Sequence changes in a minibinder against a Phytoplasma protein

The target was the lysidine-tRNA(Ile) synthetase C-terminal domain-containing protein from Phytoplasma.

Target sequence: MNIVIQKNIILVLLERKKINKNFVLINNIITLLNNKNKPYFEMKLNDQWQISKKYYKWQLTSVVRTENNINTLKTILYFHHDHKIYPSHMIQKEIFYSNGQIIFPLIIRTRRSGDVLQFKFGKQKLKKFLINRKIPITQRQKLLLIADQTQKIIWIPYLYCNETLGEGKIITLAVEAPKIFKYCVI

Starting binder sequence: MRKVFATFELIPRLKNGEVTASVSLDEDGEILEAYFLIPLDENEIILAENLEQAKKVAKERGMSEPAREFIKDALEIAKELFRAIYGR

Here is the predicted structure of the unmutated complex.
């Protein structure tokens, strides 16, 4: 891409996001975007936005992180409406379903009293399932699962995938393998 | 479905990380999909599979004006970034 065109596009973005534009900032952004020897970088644009480069491929992430962000969303969950292959360090699963069998939005949560798992041959209480798998009680309390709006459990990374949802549609779910999932290895 | 060419992970500086977006585009810079992560508390996260779901969740939960503004703008922000980086 022509460097003059890159500068003009960056100027428009900075102006639209009310970022202080100056010659030094624009040239720093262009230099970082073109630096092939630095596979990762982050650059704060203002109090709300940053620009970053991750991994070997060109993937631009506009990231504005606050110091008060205490949620567990640290990019642990990924979603795609079709087949997708995620990097090998992630745990992924394709979920097959028919219309009406998954009620969106999805919920990522810990277990609740009365949770059940669906199998082709019947249902089993989640508590019994975890006991039968000899999952330690401290890990049971930290276990993350994905459910739909009706609290139907769709996927528990490493442990369970709902195969009773029918066919015709596919979603791919992926999680980074955090320490809490490591304790739940089958 | 067309192949994903670029994915932008948008994480605005909001109080308590109220919402983030992931926007995927094809090689022509057209939106293929976008999903939103909305934390409810320390152990619960809503995944809205598209913009309209995210808007409904934001309204029902009384999310802040900056969070609602981000949800409205997320797709256009991603398209602008795509144009800026790939010149398309």
């Amino acid at each position: 891409m022509n460097i003059v065109i890159q500068k003009n596009i960056i100027l428009v973005l900075l102006e639209r996001k009310k970022i202080n534009k100056n010659f030094v900032l624009i040239n720093n952004i262009i230099t970082l975007l073109n630096n092939k020897n630095k596979p990762y970088f982050e650059m704060k644009l203002n109090d709300q936005w940053q620009i970053s480069k991750k991994y070997y491929k060109w993937q631009l992430t506009s990231v504005v992180r606050t110091e008060n962000n205490i949620n567990t969303l640290k990019t642990i969950l990924y979603f795609h409406h079709d087949h997708k292959i995620y990097p090998s360090h992630m745990i992924q699963k394709e979920i097959f379903y028919s219309n009406g069998q998954i009620i969106f939005p999805l919920i990522i949560r810990t277990r609740r009293s009365g949770d059940v798992l669906q199998f082709k041959f019947g249902k089993q209480k989640l508590k019994k399932f975890l006991i039968n798998r000899k999952i330690p009680i401290t890990q049971r309390q930290k276990l993350l699962l994905i459910a739909d709006q009706t609290q139907k459990i769709i996927w528990i990374p490493y442990l369970y995938c709902n195969e009773t949802l029918g066919e015709g549609k596919i979603i791919t779910l992926a999680v980074e393998a955090p320490k809490i999932f490591k304790y739940c290895v089958i | 479905m067309r192949k994903v060419f670029a994915t932008f992970e948008l994480i605005p500086r909001l109080k308590n990380g109220e919402v983030t977006a992931s926007v995927s585009l094809d090689e022509d810079g057209e939106i293929l999909e976008a999903y939103f992560l909305i934390p409810l508390d320390e152990n619960e996260i809503i995944l809205a599979e598209n913009l309209e779901q995210a808007k409904k969740v934001a309204k029902e939960r009384g999310m802040s004006e900056p969070a609602r503004e981000f949800i409205k703008d997320a797709l256009e922000i991603a398209k602008e970034l795509f144009r800026a980086i790939y010149g398309r």

All structures and changes in binding described here were predicted by computation rather than measured.

Round 1 changed the binder by Phe8Tyr, Glu33His and Glu49Asn, and predicted affinity fell. Tyr8, in the first strand, gained contact with target Trp58. His33, in the third strand, and Asn49, in a loop, stayed near target His80 and His81 with rearranged hydrogen bonds, while binder Leu47 lost target Leu77. Acidic side chains may suit this histidine pair better, although no change was tested alone.

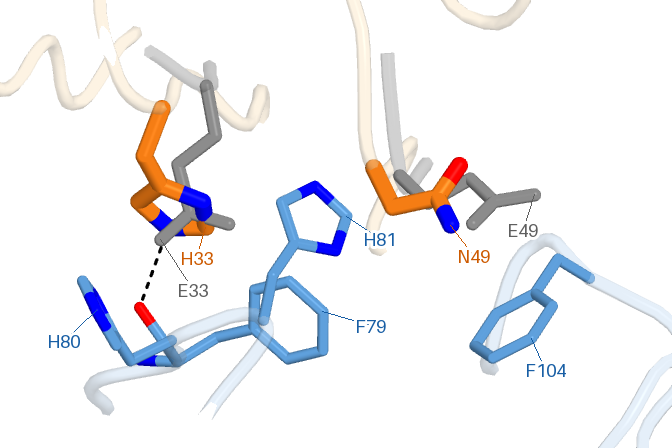
Glu33His and Glu49Asn near target Phe79, His80, His81 and Phe104, with old side chains gray, new ones orange and target residues blue. In every panel, a dashed line is a polar contact in that particular model; the text goes by what most predictions agree on, which may be fewer bonds.

In round 2, Gln53Met in the first helix was predicted to be tolerated. Methionine kept the contact with target Phe104 and added Pro105, but binder Glu49 lost its hydrogen bond to target His81, possibly offsetting the extra nonpolar contact. The starting design remained the current lead.

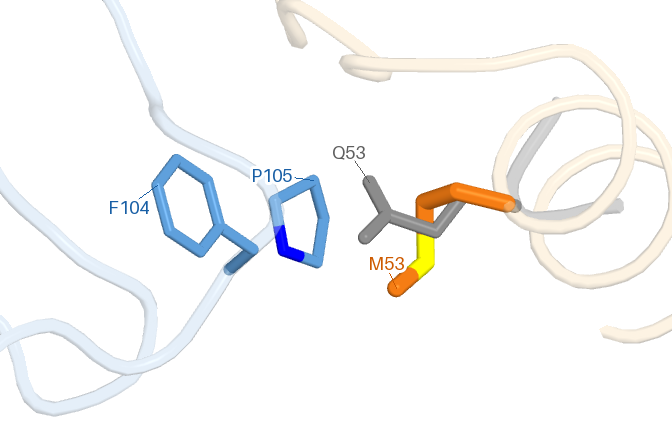
Gln53Met with target Phe104 and Pro105.

Round 3 combined Ile11Leu, Phe70Leu and Ala84Ser, which left predicted affinity about level and were not kept. The binder shifted, and position 11 exchanged backbone pairing with target Ser62 for packing against Thr61. In the second helix, position 70 had no stable contact either way, and Ser84 touched target Ile9 as alanine had.

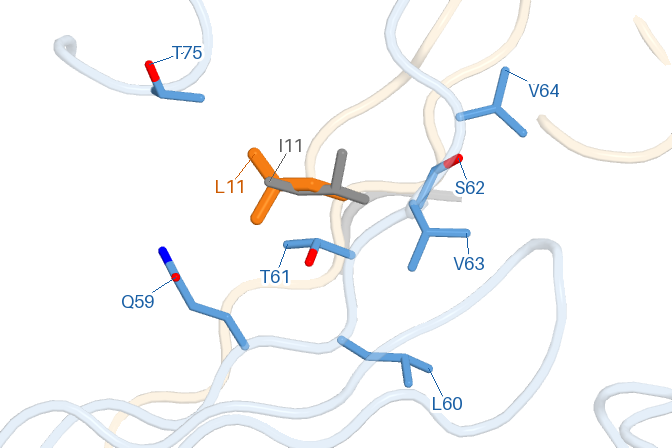
Ile11Leu with target Gln59 to Val64 and Thr75.

Round 4 introduced Leu14Val, Tyr35Phe and Glu44Gln, and the variant came out behind in the prediction. Position 14 stayed off the interface, and Phe35 retained tyrosine's contacts with target Tyr78 and Phe79. In the fourth strand, Gln44 reduced a salt bridge with target Arg112 to a hydrogen bond and lost Ile107 and Arg109. Removing a negative charge beside two arginines plausibly contributed, though the binder also moved.

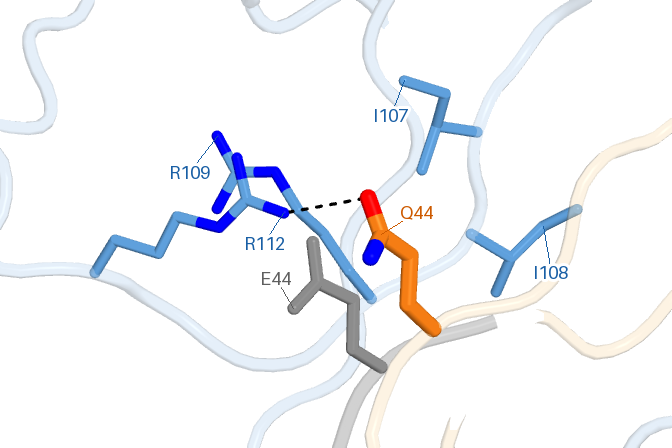
Glu44Gln with target Ile107, Ile108, Arg109 and Arg112.

With Glu9Tyr, Pro12Tyr and Ile45Leu in round 5, predicted affinity was essentially unchanged. Both tyrosines replaced first-strand residues that had only grazed the target. Tyr9 met target Lys57, Gln59 and Tyr78 and paired with the Trp58 backbone, while Tyr12 met Trp49 and Ser62. Leu45 preserved the backbone bond to target Ile108. The contacts did not explain the lack of benefit, and the changes were dropped.

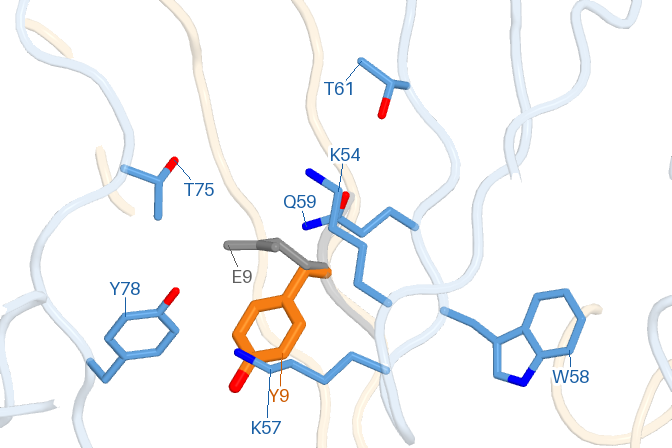
Glu9Tyr with target Lys54, Lys57, Trp58, Gln59, Thr61, Thr75 and Tyr78.

Round 6 made Phe8Ile, Ile46Tyr and Leu81Phe, and this design was expected to be a much weaker binder. No reliable complex was obtained. Previously, Ile46 had rested on target Pro105, Leu81 had brushed target Leu13 and Phe8 had lacked a stable partner. The larger rings at 46 and 81 may have been hard to accommodate, but the cause remained uncertain.

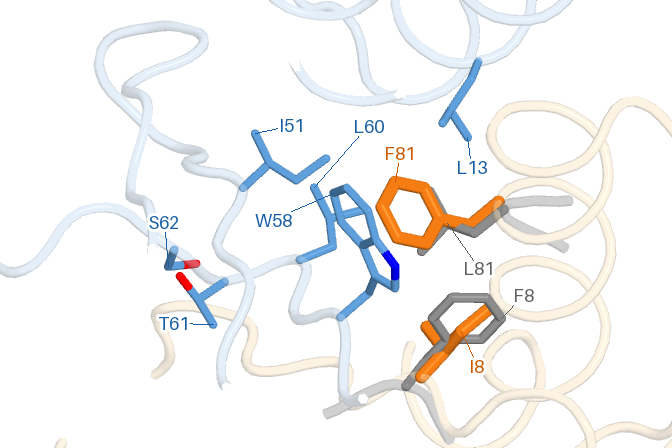
Leu81Phe and Phe8Ile with target Leu13, Ile51, Trp58, Leu60, Thr61 and Ser62.

In round 7, Thr7Glu alone raised predicted affinity and gave a new current lead. Threonine, in the first strand, had scarcely reached target Lys84. As the binder repositioned, the longer, negatively charged glutamate formed a salt bridge with that lysine, lay against target Tyr56 and Lys57, and paired with the Trp58 backbone. Charge complementarity probably helped secure this end of the strand.

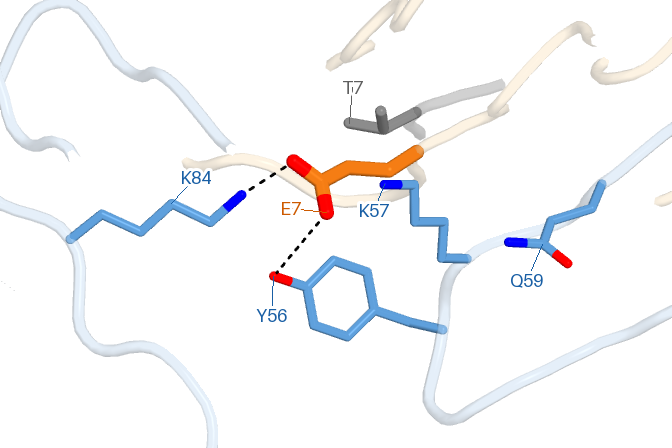
Thr7Glu with target Tyr56, Lys57, Gln59 and Lys84.

Round 8 added Ala6Gly, Arg13Asn and Glu80Ser, which came out ahead in the prediction and were carried forward. Gly6 lost a marginal contact with target Tyr56, and Asn13 kept target Trp49 but gave up Gln48 and Ser62. Ser80, in the second helix, lost both packing against target Leu13 and a salt bridge with Arg16. These losses offered no explanation for the improvement.

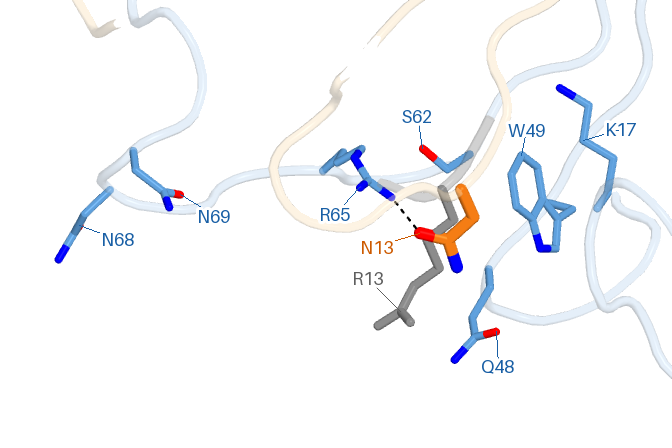
Arg13Asn with target Lys17, Gln48, Trp49, Ser62, Arg65, Asn68 and Asn69.

The round 9 changes, Glu7Gln, Leu47Glu and Glu69Val, were predicted to be severely damaging, and the binder could not be placed with confidence. Gln7 lacked the charge that had paired with target Lys84. Glu47 put a charge where a fourth-strand leucine had nestled against target Leu77 and Phe79, a likely costly mismatch. Glu69 had made no lasting contact. The individual effects could not be separated.

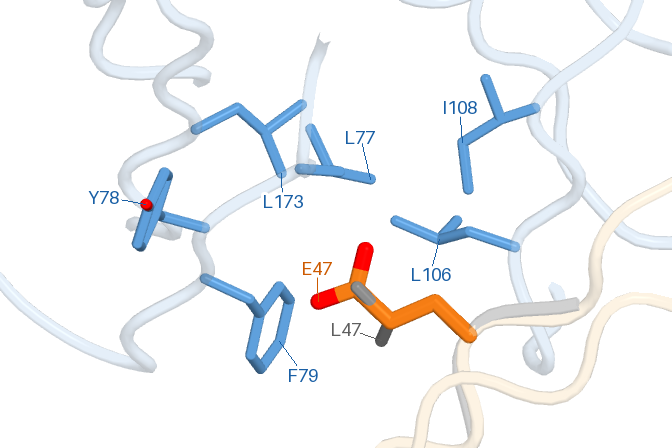
Leu47Glu, laid onto the earlier design's pose, with target Leu77, Tyr78, Phe79, Leu106, Ile108 and Leu173.

Round 10 brought Pro12Leu, Ser24Glu and Ser80Phe, and predicted affinity increased, making this the current lead. Leu12 settled against target Trp49, which proline had hardly touched. Glu24, in the second strand, turned a glancing contact with target His80 into a hydrogen bond and formed a salt bridge with Lys84. Phe80 reached the nonpolar target residues Leu13, Leu14 and Ile19, where serine had made no contact. The binder shifted, and its residues 11 and 13 gained backbone bonds with target Ser62. Any of the three changes could have contributed.

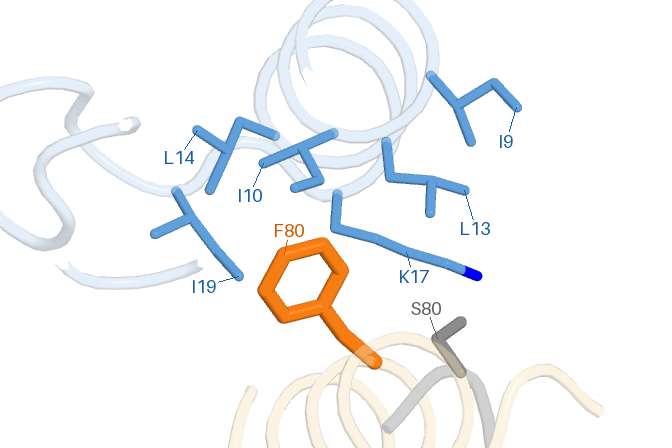
Ser80Phe with target Ile9, Ile10, Leu13, Leu14, Lys17 and Ile19.

In round 11, Glu76Gln had no clear effect on predicted affinity and was not adopted. This second-helix glutamate had only skimmed target Lys17, and glutamine made no stable contact, so the charge appeared dispensable.

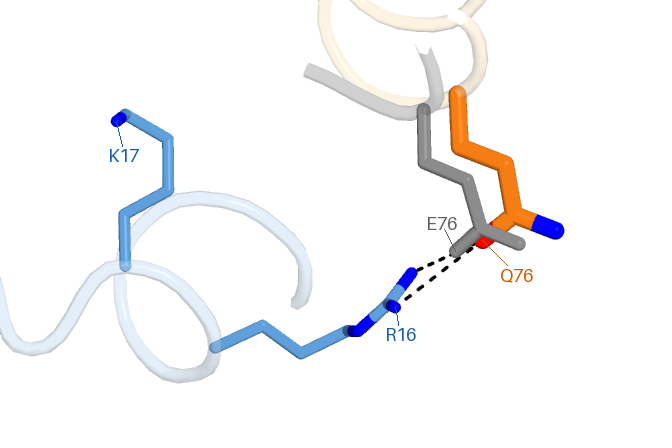
Glu76Gln with target Arg16 and Lys17.

Round 12 tested Leu10Trp, Tyr35Val and Ala84Val, and predicted affinity fell sharply. Trp10 added target Gln59 to the existing Leu60 contact, and Val84 packed against target Ile9 and Leu33, but Val35 lost target Tyr78. The binder shifted, separating its Ile11, Gln53 and Leu81 from target Gln59, Phe104 and Leu60, respectively. Added bulk at 10 and 84, or the missing ring at 35, may have disturbed the fit.

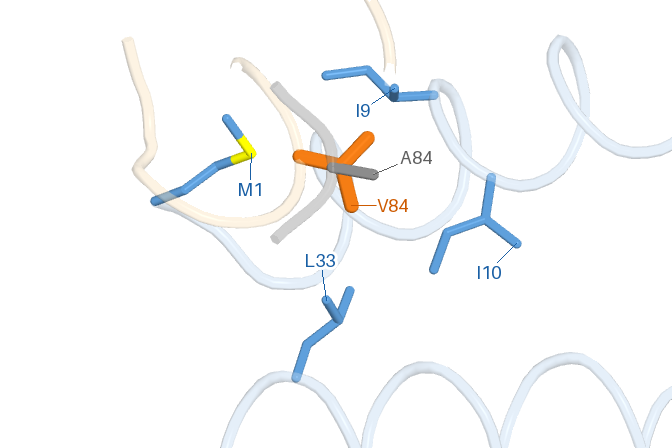
Ala84Val with target Met1, Ile9, Ile10 and Leu33.

Round 13 combined Phe8Trp, Leu10Tyr and Glu42Ala, giving what was expected to be a weaker binder. The larger first-strand residues lost the contacts that Phe8 and Leu10 had made with target Trp58 and Leu60, while loop position 42 stayed peripheral. Binder residues 7, 11 and 13 also lost contacts as the complex rearranged, suggesting that the strand no longer seated as well.

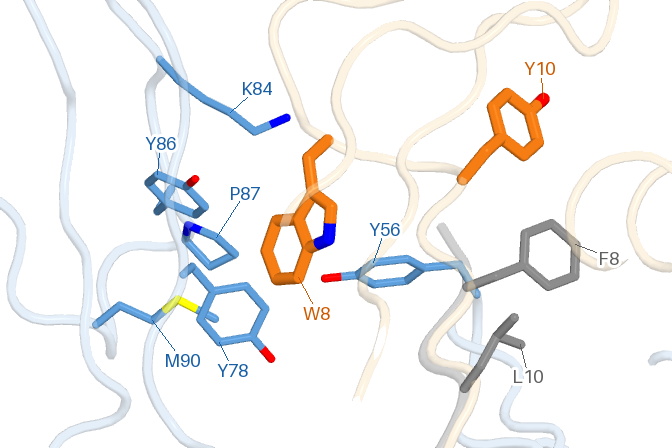
Phe8Trp and Leu10Tyr, with the old binder laid onto the new pose, near target Tyr56, Tyr78, Lys84, Tyr86, Pro87 and Met90.

In round 14, Glu33Asp was predicted to be tolerated. The shorter acid preserved the packing against target His80 and His81 and the hydrogen bonds to His81, although binder Glu49 stopped packing against that histidine. Either acid appeared to suit the site, and the current lead kept glutamate.

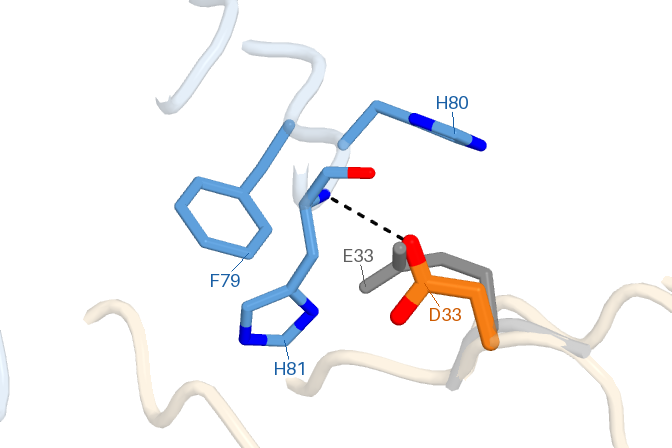
Glu33Asp with target Phe79, His80 and His81.

Round 15 introduced Ile11Thr, Asn13Arg and Asn43Gly, which came out about even in the prediction and were set aside. Thr11 lost target Gln59 but kept backbone pairing with Leu60 and Ser62. Arg13 lost some hydrogen bonding to target Ser62, kept a backbone bond and gained Thr61. Loop position 43 remained marginal. Backbone pairing seemed to matter more here than side-chain identity.

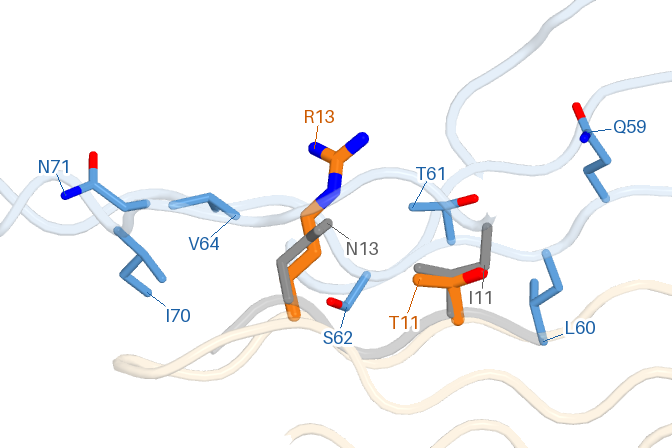
Asn13Arg and Ile11Thr with target Gln59, Leu60, Thr61, Ser62, Val64, Ile70 and Asn71.

In round 16, Lys15Leu left predicted affinity much as before and was not retained. This loop position merely traded faint contacts with target Ile70 and Thr72 for one with Asn69, consistent with a minor role.

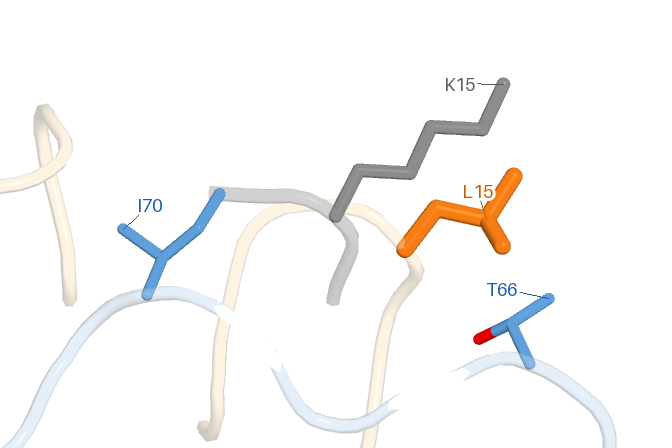
Lys15Leu with target Thr66 and Ile70.

The best design was that of round 10, which was expected to be a far stronger binder than the starting sequence and had a confidently predicted interface. It carried Ala6Gly, Thr7Glu, Pro12Leu, Arg13Asn, Ser24Glu and, by way of serine, Glu80Phe.

Final binder sequence: MRKVFGEFELILNLKNGEVTASVELDEDGEILEAYFLIPLDENEIILAENLEQAKKVAKERGMSEPAREFIKDALEIAKFLFRAIYGR

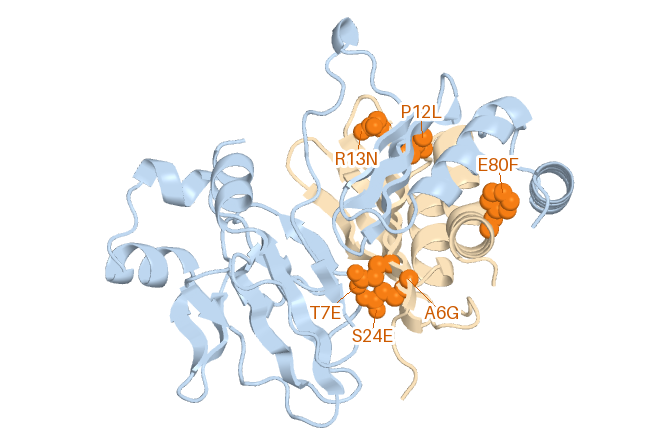
The whole final complex, with the target pale blue, the binder pale orange and side chains that differ from the start as orange spheres.

Overall, the predictions favored a binder that paired with two target strands: binder residues 7, 9, 11 and 13 with the backbone from Trp58 to Ser62, and binder Ile45 and Leu47 with Ile108 and Leu106. They favored acids at binder positions 7 and 24 near target Lys84, at 33 and 49 near His81, and at 44 near Arg112. Of these, Glu7 was the only one shown to improve the prediction on its own.

The favored design also placed nonpolar side chains against nonpolar target surfaces: binder Phe8 on Trp58, Leu10 on Leu60, Leu12 on Trp49, Leu47 on Leu77 and Phe79, and Phe80 on Leu13, Leu14 and Ile19, with Tyr35 on Tyr78 and Phe79. The predictions argued against a charge at binder position 47, larger rings at 8 or 10, a small residue at 35 and removal of the acids, although each was tested only alongside other changes. Peripheral substitutions at 15 and 76 offered no predicted benefit, and additional contacts did not reliably improve predicted affinity.